# Side-chain replacements in a minibinder against 30S ribosomal protein S6--L-glutamate ligase

Target sequence, from the Nitrospirota protein and possibly a single domain of it: MTKKVAVLVRDRQHEALRMAVGLTLADNSVSVFVMDTRLASDKNIEMSVETLGDMNAKIYSNNPENKFTQMATEEIAQALTEYDIVIPY

Starting minibinder, 93 residues: SKSEIEEIIKAPVIVYLDDPEEIEDLFEEITPIILAASGFKVLNGNTFEYEGITVTLTSKEKTEDTDDRTIYKKKFVDSNGNEYYQEVIFLKR

The two are predicted to dock like this:
Amino acid sequence: MTKKVAVLVRDRQHEALRMAVGLTLADNSVSVFVMDTRLASDKNIEMSVETLGDMNAKIYSNNPENKFTQMATEEIAQALTEYDIVIPY
Amino acid sequence: SKSEIEEIIKAPVIVYLDDPEEIEDLFEEITPIILAASGFKVLNGNTFEYEGITVTLTSKEKTEDTDDRTIYKKKFVDSNGNEYYQEVIFLKR
Repeated sequence: MTKKVAVLVRDRQHEALRMAVGLTLADNSVSVFVMDTRLASDKNIEMSVETLGDMNAKIYSNNPENKFTQMATEEIAQALTEYDIVIPY
Repeated sequence: SKSEIEEIIKAPVIVYLDDPEEIEDLFEEITPIILAASGFKVLNGNTFEYEGITVTLTSKEKTEDTDDRTIYKKKFVDSNGNEYYQEVIFLKR
């Protein structure tokens, strides 16, 4: 069963990325939106990001300090309406 | 642990709804998807297990139903009697 899922990463970064990885491994189409804050730099987050990239999940951010594809806040808001499920962390 | 279960369940879930007749099927479809992705073992449609603790979806209550959205509040009860709540928000597209 395949859903198009957006995961919003804000304060609860570890939990959000764990969910995104789990959804991707369950064969869903996942996009991750790192919102506003800089993504923390620790081993668990780095492994999650690597896993997401290996599985071709998409990662975006509205903060240029994050090394991901840039998407402005307004663009993110419009894009979210094209998903089946949005999980905000 | 109880706190881990609570952190997972309290994250709201937003679902875009194209056909209002599908709301019940979508509700039942997404619950196991979300919990399985979070590390729960799916035992059956309403019963899940996390780190040896059984968690059961016992009810849902419609808390809002407008032209724009329908909101349900889901109730889970674990094998120790702890209660957890999750909002599921269907946005009408």

The site comprises the target's C-terminal strand (Ile85 to Tyr89), the preceding Leu80 to Asp84 stretch, Lys3, Arg12, and a helix face running from Glu15 to Leu23. Binder strand 1 pairs with the C-terminal strand, helix 2 reaches from target Lys3 to Gly22 and Leu23, and helix 1 lies near target Arg12.

All structures and binding outcomes here are computed predictions, not assay results. Each trial modifies the parent, the best design up to that point.

1. In silico, Ile14Thr lowers affinity relative to the parent, here the starting design. In strand 1, Ile14 rests against target Val86 and Pro88. Threonine keeps the backbone hydrogen bond to Val86 but loses both packing contacts, suggesting that this patch needs a larger, nonpolar side chain.

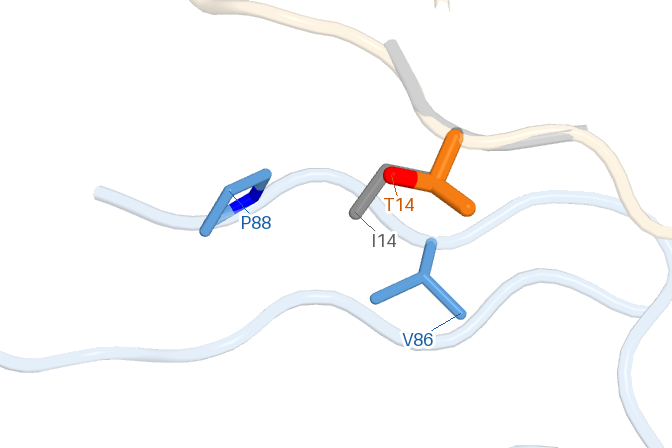
Ile14Thr beside target Val86 and Pro88, with the old side chain gray, the new one orange and target residues blue. Dashes in these pictures mark polar contacts in a single prediction; the text follows the consensus of the predictions, so the two can differ.

2. Versus the parent, Leu26Glu is predicted to be the stronger binder. Leu26 in helix 2 only grazes target Lys3, whereas glutamate forms a salt bridge with it, the likely source of the gain. Binder Tyr16 also gains contact with target Val86, and binder Arg93 pairs with target Asp84. Glu26 is carried forward.

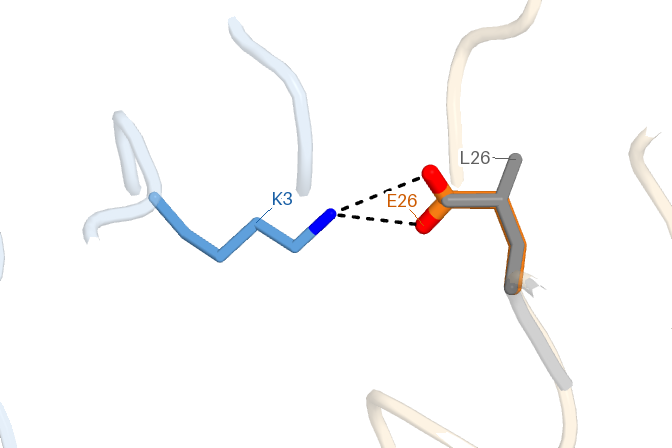
Leu26Glu beside target Lys3.

3. The predicted outcome of Tyr16Phe + Ser38Gly is a gain in binding. In strand 1, Phe16 gives up target Leu80 but retains packing with Thr81 and Val86 and the backbone hydrogen bond to Asp84. In helix 2, Ser38 lightly touches target Met19, and glycine brushes both Arg18 and Met19. Elsewhere, binder Pro12 gains target Ile87 and Tyr89, while contacts with target Arg12 disappear. This trial alone cannot apportion credit, and both replacements are carried forward.

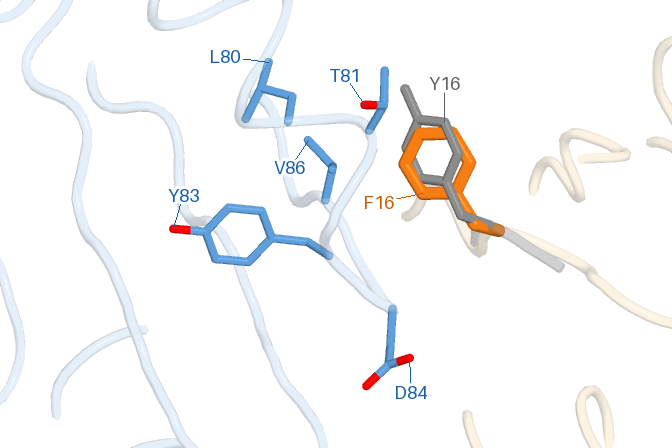
Tyr16Phe among target Leu80, Thr81, Tyr83, Asp84 and Val86.

4. The Glu7Ser variant is predicted to bind less strongly than the parent. Serine removes a like-charge pairing between helix 1 and target Glu15 and adds a backbone hydrogen bond to target Arg12. Both changes look helpful, so the local contacts do not explain the decline. Binder Pro12 also loses target Ile87 and Tyr89.

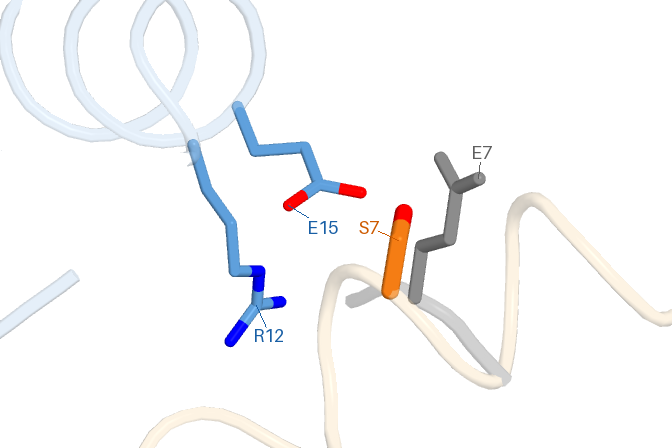
Glu7Ser beside target Arg12 and Glu15.

5. For the binder carrying Val15Pro + Lys74Asp, modelled association is strongly disfavored relative to the parent. Val15 in strand 1 skims target Asp84 and Ile85, whereas proline makes no lasting contact; neither residue at position 74, in strand 5, engages the target. The binder adopts a different pose. Proline may distort the pairing strand, but the two replacements are not separated here.

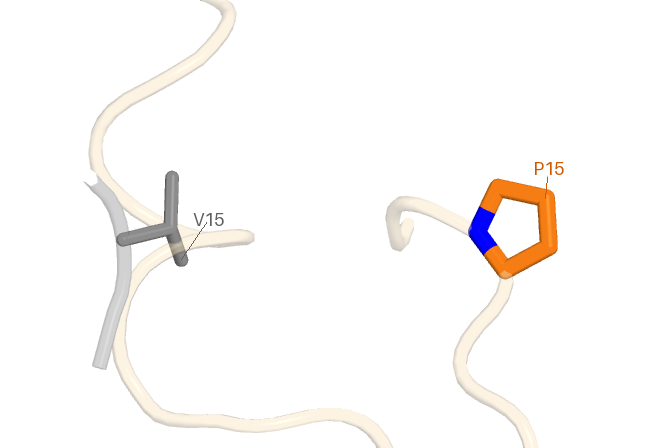
Val15Pro with the old binder laid onto the new pose, and no target residue near enough to draw.

6. Computed affinity falls sharply with Ile30Tyr. Ile30 in helix 2 sits against target Ile85, and tyrosine keeps that contact while also reaching Lys3. Binder Arg93 loses its hydrogen bond to the target Thr81 backbone, amid other gains and losses. The bulky ring may fit poorly here and shift the surrounding interface.

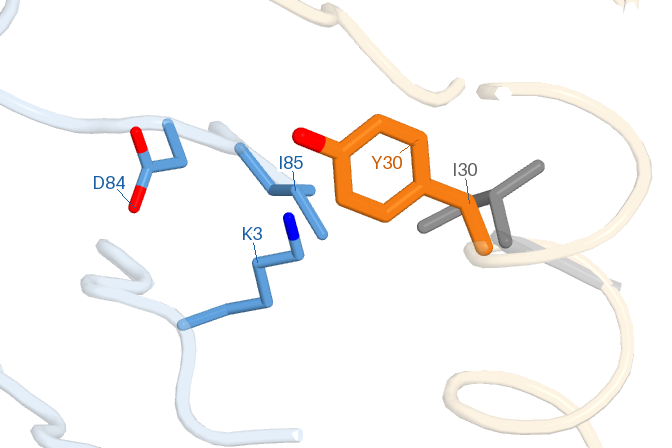
Ile30Tyr near target Lys3, Asp84 and Ile85.

7. Ala11Pro is expected to be about as good a binder as the parent. At the start of strand 1, proline turns glancing contacts with target Ile87 and Tyr89 into packing, but binder Pro12 loses those same partners. The exchange plausibly cancels out, and Ala11 stays.

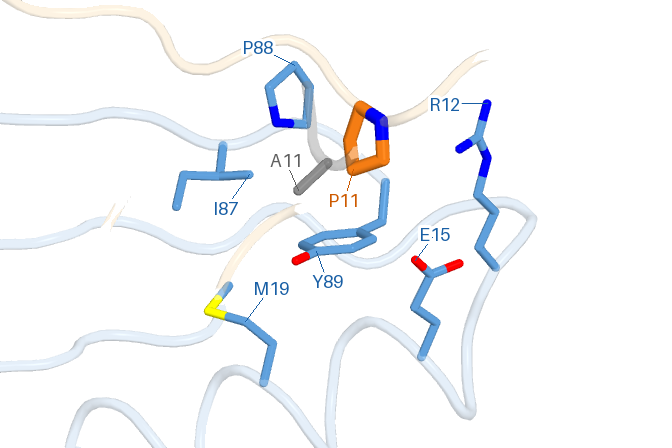
Ala11Pro with target Arg12, Glu15, Met19 and Ile87 to Tyr89.

8. The expected result of Phe16Tyr is a loss of binding. Both rings contact target Thr81 and Val86, and the backbone hydrogen bond to Asp84 persists, although binder Ile30 loses target Ile85 among other shifts. Because Gly38 remains, this reversal supports a contribution from phenylalanine in trial 3. The tyrosine hydroxyl may be costly to bury without a partner.

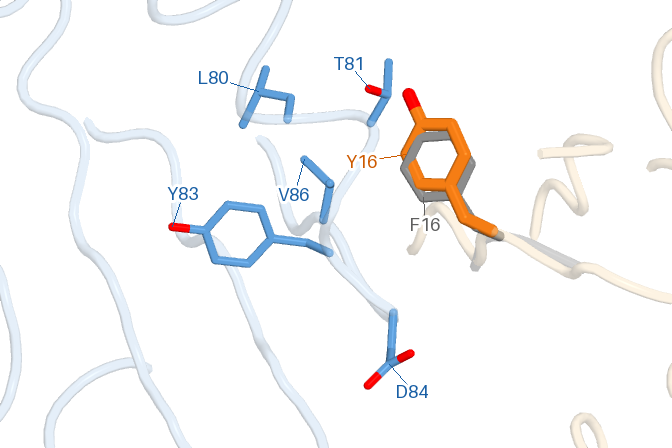
Phe16Tyr among target Leu80, Thr81, Tyr83, Asp84 and Val86.

9. The Glu7Ser + Val15Pro variant is predicted to bind far less strongly. Ser7 still touches target Glu15, without the charge conflict, and Pro15 retains marginal contact with target Asp84 and Ile85. Glu7Ser alone costs less, which implicates the proline. Its restricted backbone and missing amide hydrogen are generally unsuited to the middle of a strand.

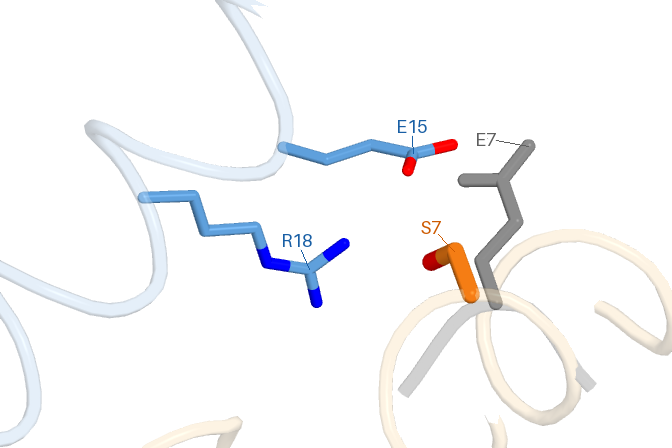
Glu7Ser beside target Glu15 and Arg18.

10. With Tyr50Glu, association is predicted to be less favorable than for the parent. Tyr50 in strand 3 hydrogen-bonds to target Arg18. Glutamate makes no stable target contact despite its complementary charge, perhaps because it is too short to span the gap.

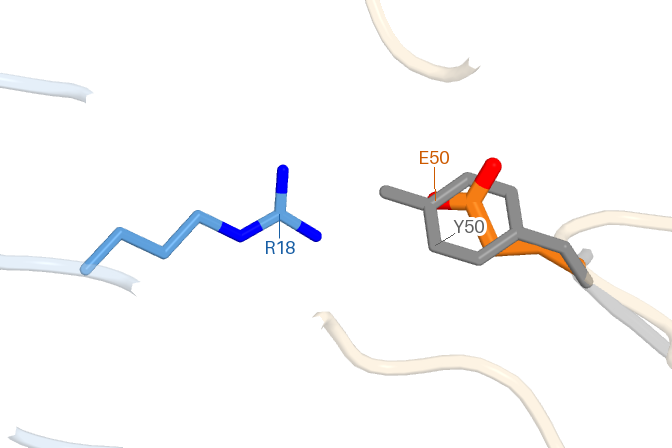
Tyr50Glu beside target Arg18.

11. In silico, Pro12Ile improves affinity over the parent. Pro12 in strand 1 contacts target Ile87, Pro88 and Tyr89, while isoleucine keeps only Pro88, so the contacts do not account for the gain. One possibility is that a β-branched residue better supports the strand conformation. Ile12 is carried forward.

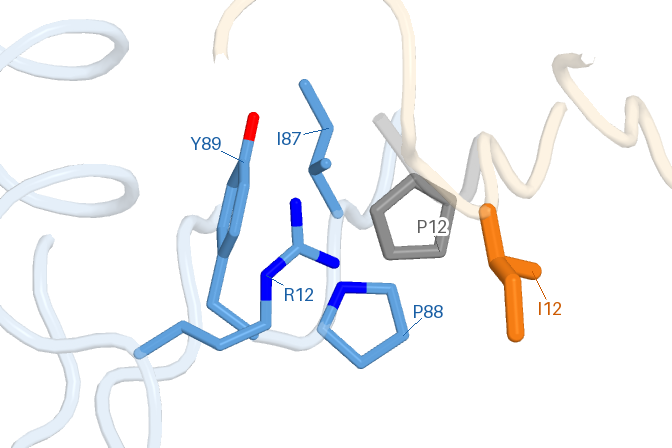
Pro12Ile with target Arg12, Ile87, Pro88 and Tyr89.

12. Against the new parent, Tyr50Lys + Arg93Phe is modelled as the weaker binder. Tyr50 hydrogen-bonds to target Arg18, and the binder's terminal Arg93 to the target Tyr83 backbone. Neither new residue holds a target contact. Either lost bond could matter, and the result agrees with the decline seen when Tyr50 alone is replaced.

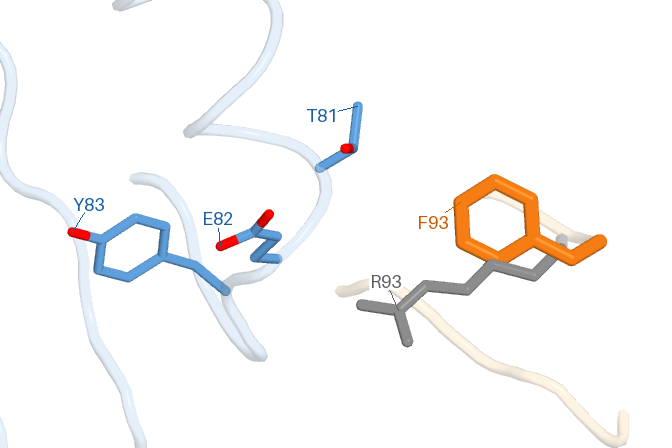
Arg93Phe near target Thr81, Glu82 and Tyr83.

13. The computed outcome of Ile14Pro is a large loss of binding. Proline retains packing with target Val86 and Pro88 and a backbone hydrogen bond to Val86, but binder Ile12 loses Pro88 and binder Ile8 loses target Arg18. Proline can accept a backbone hydrogen bond but cannot donate one, and may strain the strand pairing. Together with trial 1, this suggests that position 14 needs both nonpolar bulk and regular strand geometry.

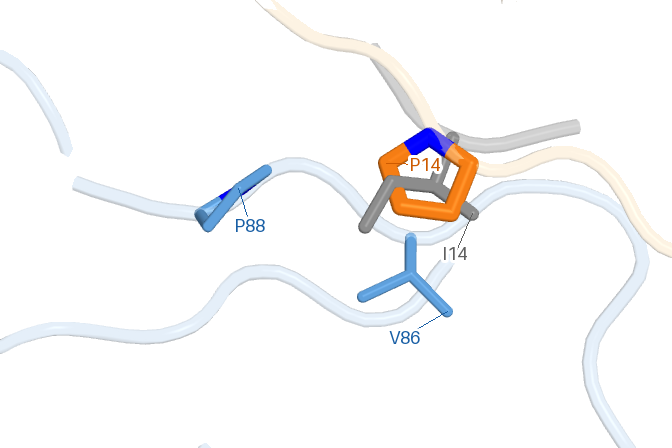
Ile14Pro beside target Val86 and Pro88.

14. The Glu7Pro variant is expected to bind much less strongly. Proline keeps contact with target Glu15, removes the like-charge pairing and adds a backbone hydrogen bond to target Tyr89. These contacts leave the loss unexplained, though proline may disturb helix 1. As with serine, removing the charge brings no net benefit.

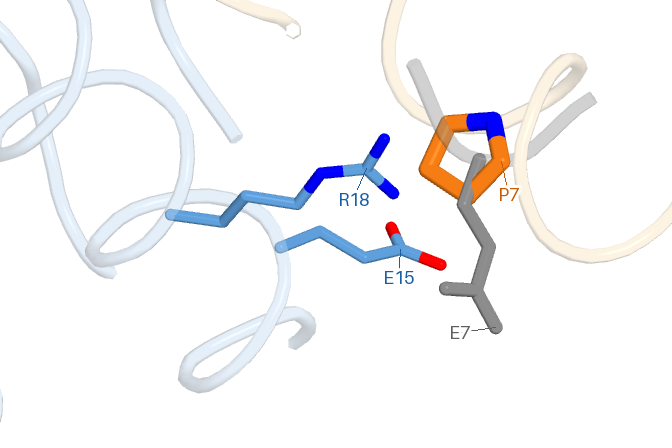
Glu7Pro beside target Glu15 and Arg18.

15. For the binder carrying Ala37His, predicted association is heavily disfavored. Ala37 in helix 2 lies against target Gly22 and Leu23. Histidine also reaches target Ala26, but binder Ile30, Ile33 and Ile34 lose target Ile85, Lys3 and Met19, respectively. The larger side chain appears to prop helix 2 away from the target.

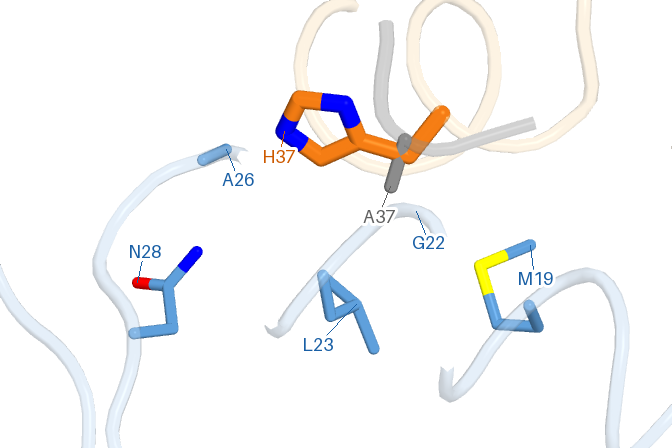
Ala37His facing target Met19, Gly22, Leu23, Ala26 and Asn28.

16. Modelled affinity drops steeply with Glu29Asn + Ala37Asp. In helix 2, Asn29 forfeits the salt bridge to target Lys3, and Asp37 places a charge against target Gly22 and Leu23, where the parent has a methyl group. Both the lost ion pair and burial of a carboxylate are plausible costs, and their shares are unresolved.

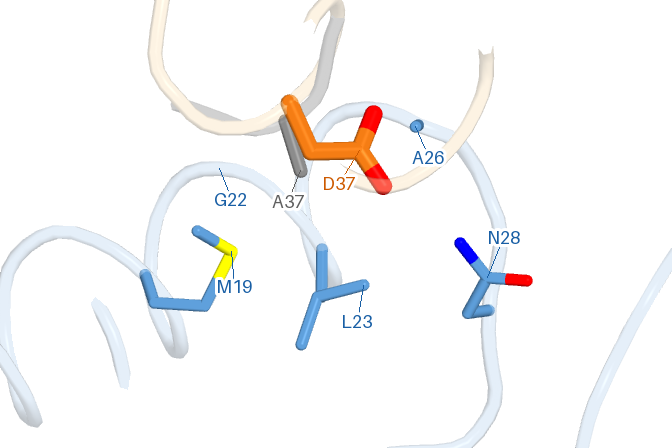
Ala37Asp facing target Met19, Gly22, Leu23, Ala26 and Asn28.

17. Versus the parent, Val15Lys is predicted to be a far weaker binder. Valine makes only slight contact with target Asp84, whereas lysine brings a positive charge close to target Lys3. Binder Phe16 loses its backbone hydrogen bond to Asp84, and binder Ile30 loses target Ile85. Repulsion may loosen this end of the strand pairing.

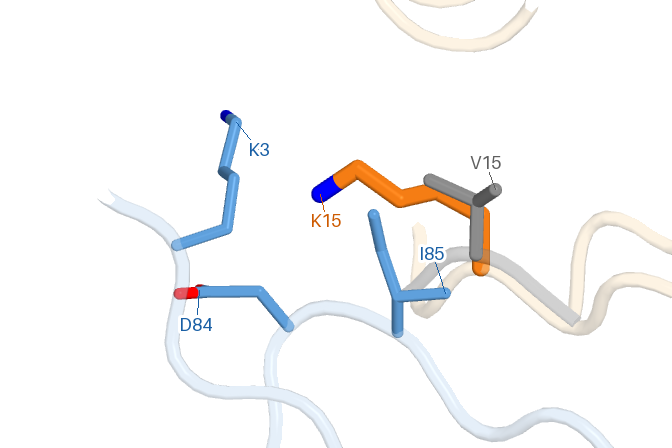
Val15Lys near target Lys3, Asp84 and Ile85.

The best design comes from trial 11 and carries Pro12Ile + Tyr16Phe + Leu26Glu + Ser38Gly. It is predicted to bind far better than the starting design, and its interface is modelled with confidence.

Final sequence: SKSEIEEIIKAIVIVFLDDPEEIEDEFEEITPIILAAGGFKVLNGNTFEYEGITVTLTSKEKTEDTDDRTIYKKKFVDSNGNEYYQEVIFLKR

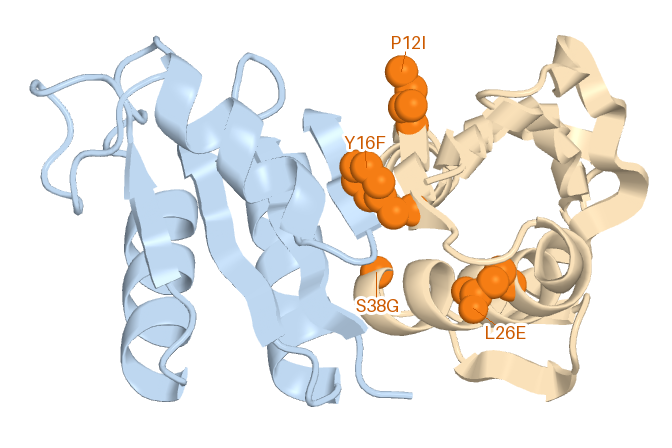
The final complex, with the target pale blue, the binder pale orange and side chains that differ from the start as orange spheres.

The predictions favor a binder strand that pairs with the backbone of target Asp84 and Val86 and carries nonpolar side chains: Ile12 and Ile14 against target Pro88, Ile14 also against Val86, and Phe16 against target Thr81. Binder Val15 appears important despite little direct contact. On helix 2, they favor acidic Glu26 and Glu29 beside target Lys3, aliphatic Ile30 and Ile34 against target Ile85 and Met19, and a small Ala37 against target Gly22 and Leu23. Binder Tyr50 supplies a long-reaching hydrogen bond to target Arg18, and binder Glu7 is preferred to serine or proline despite its acidic neighbor on the target.

The predictions argue against proline at binder positions 7, 14 and 15, a small polar residue at 14, positive charge at 15, a bulky ring at 30 or 37, and possibly negative charge at 37. Preserving strand geometry and close helix packing appears to matter more than adding contacts.